The binder, a nanobody, covers a mostly helical surface of a bacterial DUF6194 domain-containing protein, where hydrophobic side chains mix with charged ones, and extends onto neighbouring loops.

Target sequence: MTPEEIIQYVCNALPGVVPKASWGETSLFYNPGRLLPNGVYFCTLKQHNGENDKASNLDREGVFRVAIGLNPKTYVRLFGQKPARPGKGDIVATDHDFKMLNELMPHPIYAWMSWVQILSPSRDKFEGVFPLIEEAHQEAVKKFEKKTANNSVATERFDSVD

Starting nanobody: QVQLQESGGGLVQAGGSLRLSCAASGNIFIIFYSGWYRQAPGKERELVASIFSINRIKYADSVKGRFTISRDNAKNTVYLQMNSLKPEDTAVYYCAAKALVPVRSRRSSVKIEDYWGQGTQVTVSS

Folding the sequences together gives this model.
Amino acid sequence: MTPEEIIQYVCNALPGVVPKASWGETSLFYNPGRLLPNGVYFCTLKQHNGENDKASNLDREGVFRVAIGLNPKTYVRLFGQKPARPGKGDIVATDHDFKMLNELMPHPIYAWMSWVQILSPSRDKFEGVFPLIEEAHQEAVKKFEKKTANNSVATERFDSVD
Amino acid sequence: QVQLQESGGGLVQAGGSLRLSCAASGNIFIIFYSGWYRQAPGKERELVASIFSINRIKYADSVKGRFTISRDNAKNTVYLQMNSLKPEDTAVYYCAAKALVPVRSRRSSVKIEDYWGQGTQVTVSS
């Protein structure tokens, strides 16, 4: 599948998804009606290496990353204990080959936050991991609702006169 | 180990209705595909209806408008509502699923596995 096919699939399947592209990366946000400046992102697609993001070598022709922000319980069911946060410019300490295509694995930088990746997935593999994207979207909905509920409470209007 | 158990088959008169159920049990992680297949005597097994996630439902042309597939994720159960049944619908109906199975390894932590039920007989009399 192409990045564009994946973005369209997710936007058609899940409500309130707003893609935002920047520098060869597209972030999928939950932001229905664009009520917040960005909303809550839950999935990203990246087509090129970044300054501190080269472990997957995304600069290979036709290679891209689909990254998914899992809840911690789902990550642990897949991969066991989350790795420690790496130092700047370093990667997480797991045994995975982060250049491997079409395989779900920890994110080389953000697995300590329960992020996972799959590089250039086939249609079958993408459809198999789509339930993980769906769960990540559900967590983003919960976070968004908390932000909007808190903003409603926080916007009780008391002037500086108080 | 995942197991699929069909129920709801039986004998029904033409024009009648049946509802098939397929309950999944065992060490399930995520089922992302569910399907109903049927096999009449002397014929090959054919797809009747399938559901991938919430976004993709497919029906065989011969059952469109009469059959409805649905899923209850809380019960890990998929249903086939069969209305306006015809004698040509007589077959053994099989439930199928594809699931993610967690497998810890150096290269991948998931596998896609296919599962089949044992089948339930549907007989439609004229």

Numbering runs sequentially along each chain and follows no antibody scheme. All structures and outcomes here are computed predictions, untested by experiment.

## Candidate 1

What does Leu100→Phe do in the binder's CDR3? The predicted effect is strongly negative. Leucine rests against target Gly128, whereas the variant cannot be placed reliably, so its contacts offer no explanation.

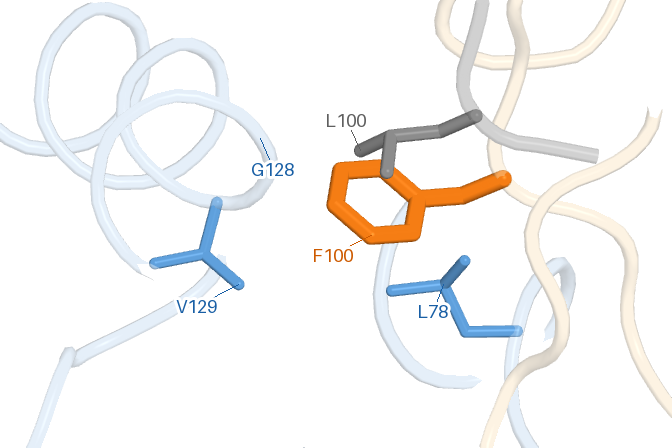
Leu100→Phe, with the old side chain gray, the new one orange, and target Leu78, Gly128 and Val129 blue. Only one of the repeated predictions is pictured each time, with dashes for its possible hydrogen bonds; the description keeps to bonds found in a majority of the models.

## Candidate 2

How about Phe32→Tyr + Pro102→Ala, in CDR1 and CDR3? The predicted effect is positive, making this the running best. Tyrosine keeps phenylalanine's contacts with target Glu127, Gly128 and Pro131. Alanine settles against target Leu78, where proline only grazed Arg77. Either substitution could be responsible.

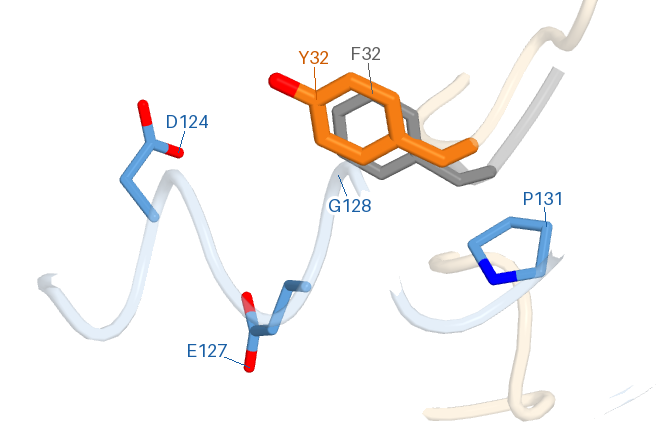
Phe32→Tyr beside target Glu127, Gly128 and Pro131.

## Candidate 3

What follows from Tyr32→Trp + Ile54→Thr + Arg104→Asp, one in each CDR? The prediction turns sharply negative, with no dependable placement. Previously, Ile54 lay against target Tyr9 and Phe130, and Arg104 hydrogen-bonded to the target backbone at Val76 and Arg77. An aspartate side chain cannot donate such bonds, though any of the three substitutions may be at fault.

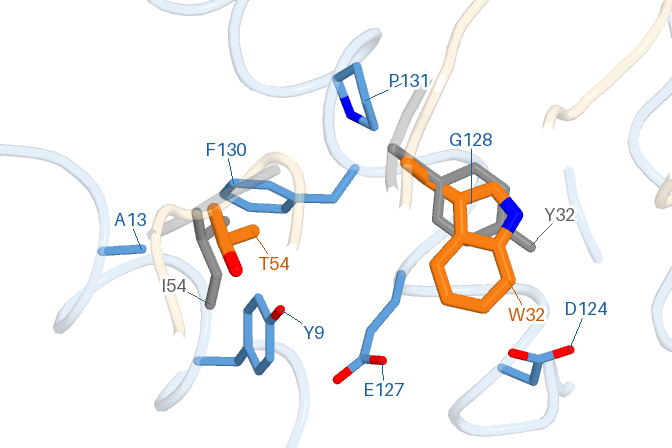
Tyr32→Trp + Ile54→Thr, overlaid on the earlier pose near target Tyr9, Glu127, Phe130 and Pro131.

## Candidate 4

How does Tyr32→Ile + Ser53→Gly + Ser108→Pro fare, again spanning the CDRs? Its predicted effect is positive, and all three carry forward. Isoleucine gives up target Glu127, while position 53 remains scarcely in contact. Proline keeps serine's contact with target Phe79 and backbone hydrogen bond to target His96. It may stiffen CDR3, but its contribution is not isolated.

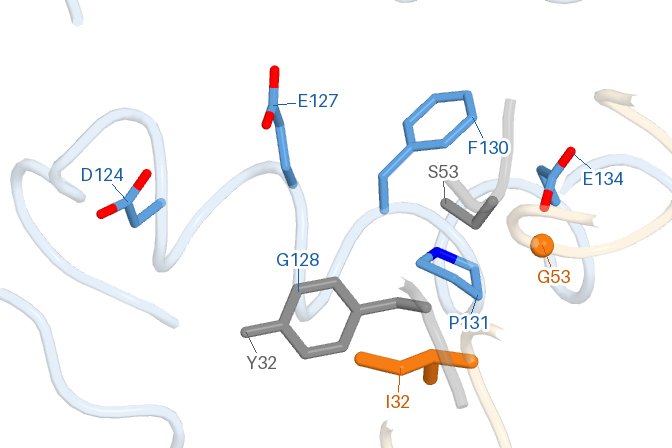
Tyr32→Ile + Ser53→Gly near target Glu127, Gly128, Pro131 and Glu134.

## Candidate 5

What happens with Ile30→Thr in CDR1? The predicted effect is large and negative. Isoleucine leans on target Leu78, and the variant finds no convincing position. A smaller, more polar side chain probably suits that hydrophobic contact poorly.

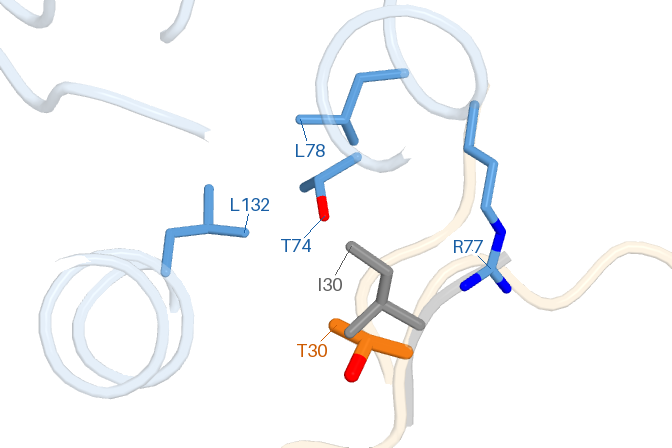
Ile30→Thr beside target Thr74, Arg77 and Leu78.

## Candidate 6

Where does Leu100→Trp lead? To a positive predicted effect and a new running best. In the preceding best, leucine touches target Leu132. Tryptophan spreads across target Leu78, Leu104, Gly128 and Val129 and hydrogen-bonds to the Gly128 backbone. Its broad indole ring, carrying an NH donor, seems to match this hydrophobic patch.

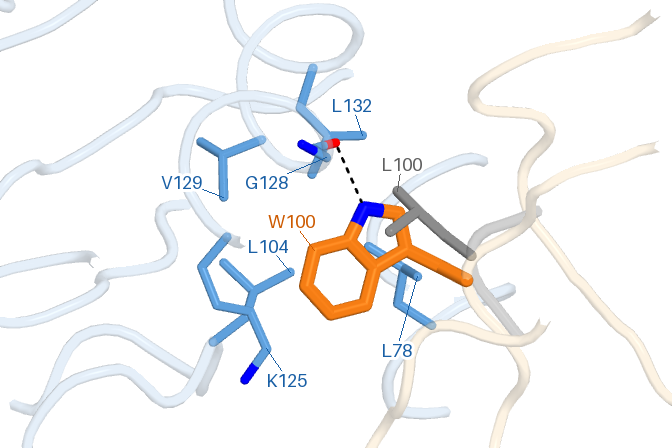
Leu100→Trp among target Leu78, Leu104, Gly128 and Val129.

## Candidate 7

How does Trp100→Tyr compare? The predicted effect is strongly negative. Tyrosine retains the hydrogen bond and much of the packing, trading target Val129 for Leu132. Elsewhere, binder Phe52 loses target Phe130 and binder Val110 loses target Leu104. These modest changes hardly explain so large a drop, although exact ring shape may matter.

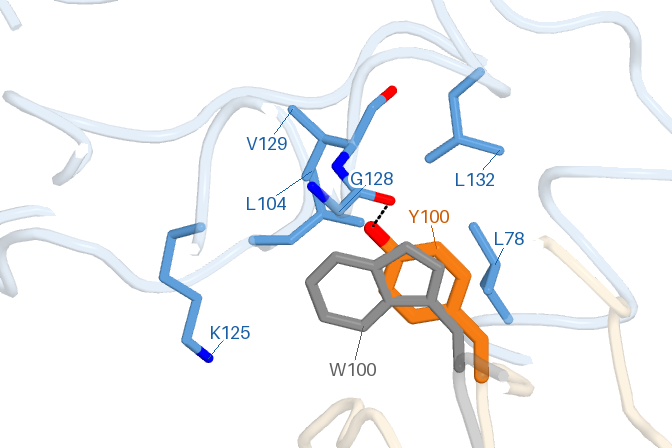
Trp100→Tyr among target Leu78, Gly128, Val129 and Leu132.

## Candidate 8

What comes of Gly53→Phe in CDR2? A heavily negative predicted effect. Glycine skims target Pro131 and Glu134, and phenylalanine does make fuller contact with Pro131. However, binder Phe52 parts from target Phe130, and binder Ile54 loses its backbone hydrogen bond to Glu134. The added bulk may displace its neighbours.

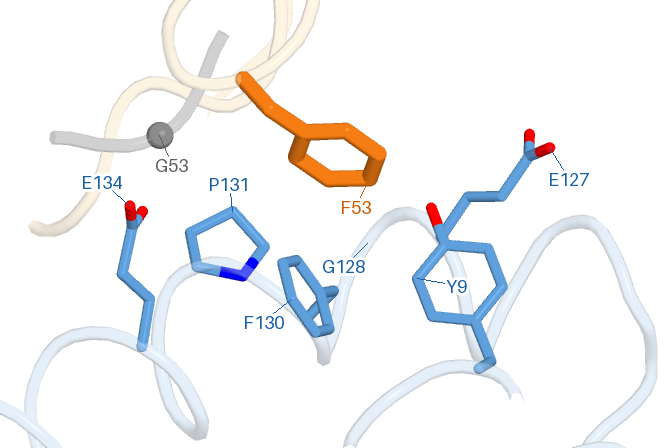
Gly53→Phe near target Phe130, Pro131 and Glu134.

## Candidate 9

What does Ile32→Tyr do on its own? The predicted effect is positive, so tyrosine rejoins the running best. It adds target Glu127 to isoleucine's contacts with Gly128 and Pro131. Binder Lys98 gains a salt bridge to Glu127, and binder Trp100 reaches target Lys125 and Leu132. This suggests that candidate 4 advanced despite its isoleucine.

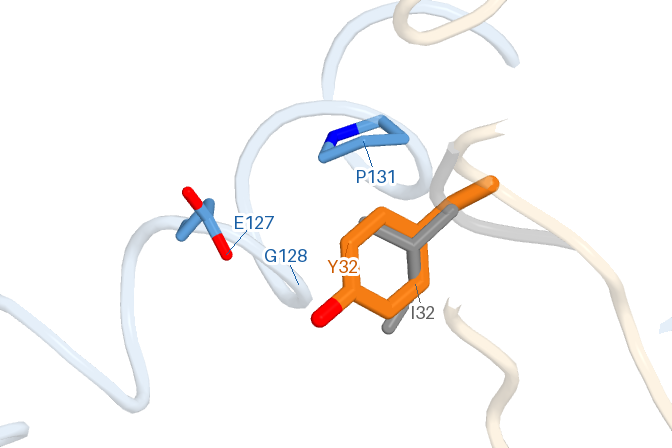
Ile32→Tyr beside target Glu127, Gly128 and Pro131.

## Candidate 10

And Ile54→Asn in CDR2? Here the prediction is steeply negative. Isoleucine lies against target Glu134 and Gln138, with a backbone hydrogen bond to Glu134. Asparagine instead hydrogen-bonds to target Tyr9 and touches Phe130, while binder Phe52 loses target Phe130 and Pro131. The new polar contact apparently cannot repay what is lost.

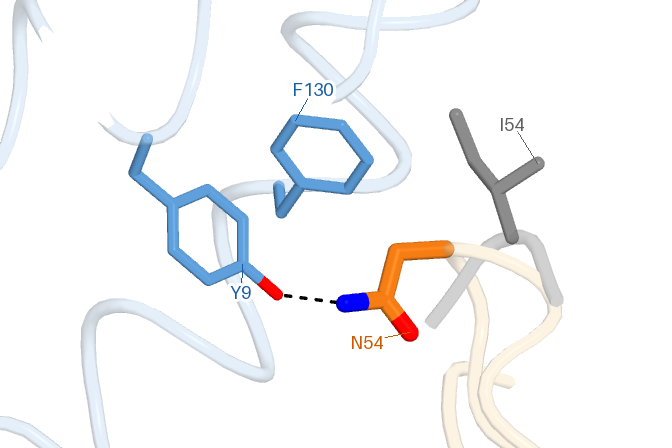
Ile54→Asn near target Tyr9 and Phe130, with the old binder overlaid on the new pose.

## Candidate 11

What would you expect from Tyr32→His + Ala102→Arg? The predicted effect is strongly negative. Arginine hydrogen-bonds to the target backbone from Val76 to Leu78, a stretch alanine now only brushes. But the smaller histidine misses target Glu127, and binder Lys98 loses its salt bridge. Those losses may dominate, though the two substitutions cannot be separated.

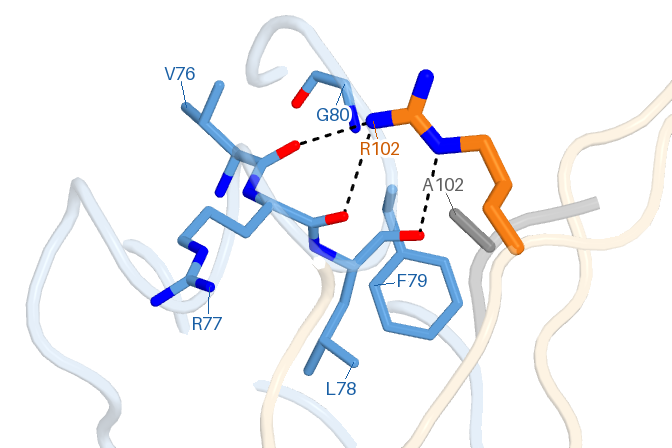
Ala102→Arg beside target Val76, Arg77 and Leu78.

## Candidate 12

How do Phe29→Tyr + Ile30→Leu + Ser109→Asn play out in CDR1 and CDR3? The predicted effect is roughly neutral, and the running best stands. Tyrosine preserves the backbone hydrogen bond to target Arg77, leucine still meets target Leu78, and position 109 stays peripheral. Each substitution keeps similar chemistry, which plausibly explains the tolerance.

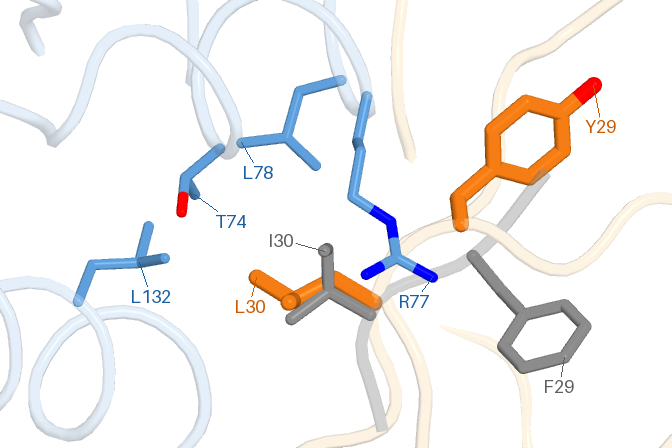
Phe29→Tyr + Ile30→Leu near target Arg77 and Leu78.

## Candidate 13

What about Tyr32→Lys + Ile54→Thr + Trp100→Val? The predicted effect is severely negative, and no trustworthy arrangement emerges. The aromatic rings on target Gly128 disappear together with the isoleucine against target Glu134 and Gln138. Lost packing is a likely cause, but no single position can be blamed.

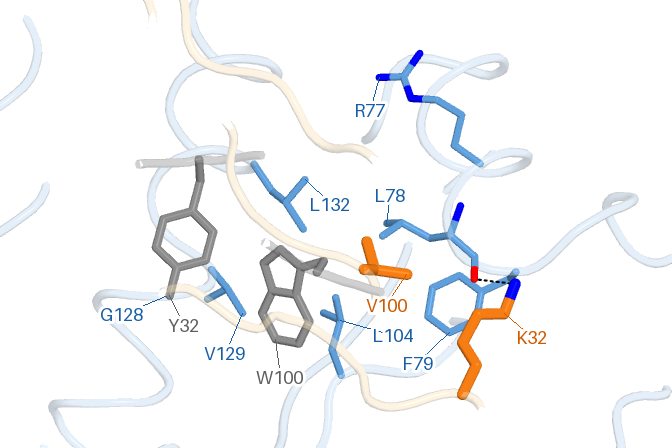
Tyr32→Lys + Trp100→Val near target Leu78, Leu104, Gly128 and Val129.

## Candidate 14

What does Trp100→Met change? The prediction moves far in the negative direction. Methionine keeps target Val129 and Leu132 but forfeits Leu78, Leu104, Lys125 and Gly128, along with the hydrogen bond. A slender hydrophobic chain seems unable to cover what the indole does.

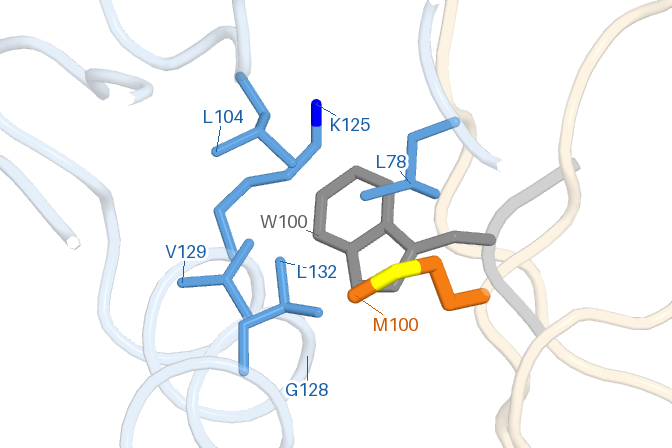
Trp100→Met among target Leu78, Leu104, Val129 and Leu132.

## Candidate 15

How does Tyr32→Ala + Ser109→Arg + Val110→Thr turn out? Its predicted effect is strongly negative, and the binder shifts on the target. Alanine retains only a glancing touch on target Gly128, while arginine, replacing a peripheral serine, meets the target's Met100. Threonine swaps valine's packing against target Leu78, Phe79 and Leu104 for hydrogen bonds to target Glu103 and Lys125. Losing nonpolar contact may be costly, but the causes are entangled.

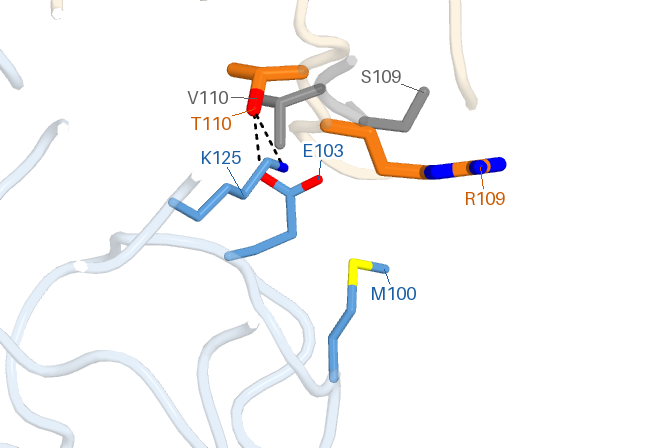
Ser109→Arg + Val110→Thr near target Met100, Glu103 and Lys125, with the old binder overlaid on the new pose.

## What the predictions favor

Candidate 9 is the overall best, with a confidently modelled interface predicted to be far better than the starting one. It carries Phe32→Tyr + Ser53→Gly + Leu100→Trp + Pro102→Ala + Ser108→Pro.

Final nanobody: QVQLQESGGGLVQAGGSLRLSCAASGNIFIIYYSGWYRQAPGKERELVASIFGINRIKYADSVKGRFTISRDNAKNTVYLQMNSLKPEDTAVYYCAAKAWVAVRSRRPSVKIEDYWGQGTQVTVSS

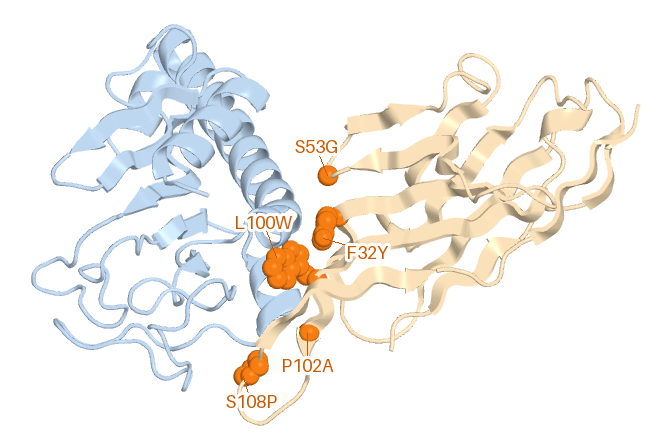
The final complex, with the target pale blue, the binder pale orange, and side chains that differ from the start as orange spheres.

The clearest predicted preferences are for binder Trp100, covering the target's hydrophobic patch and bonding to its Gly128 backbone, and binder Tyr32, lying along target Glu127, Gly128 and Pro131. Around them, the predictions favor isoleucine or leucine at binder position 30, a small residue at 53, and isoleucine over asparagine at 54. Binder Phe52, Pro108 and Val110 add packing, and binder Arg56 and Lys98 form salt bridges with target Glu134 and Glu127, although none is tested alone.

The predictions argue against replacing the tryptophan, even with another aromatic, against adding bulk at 53, and against making positions 30 or 54 polar. On this surface, an extra hydrogen bond is not expected to help when it costs established packing.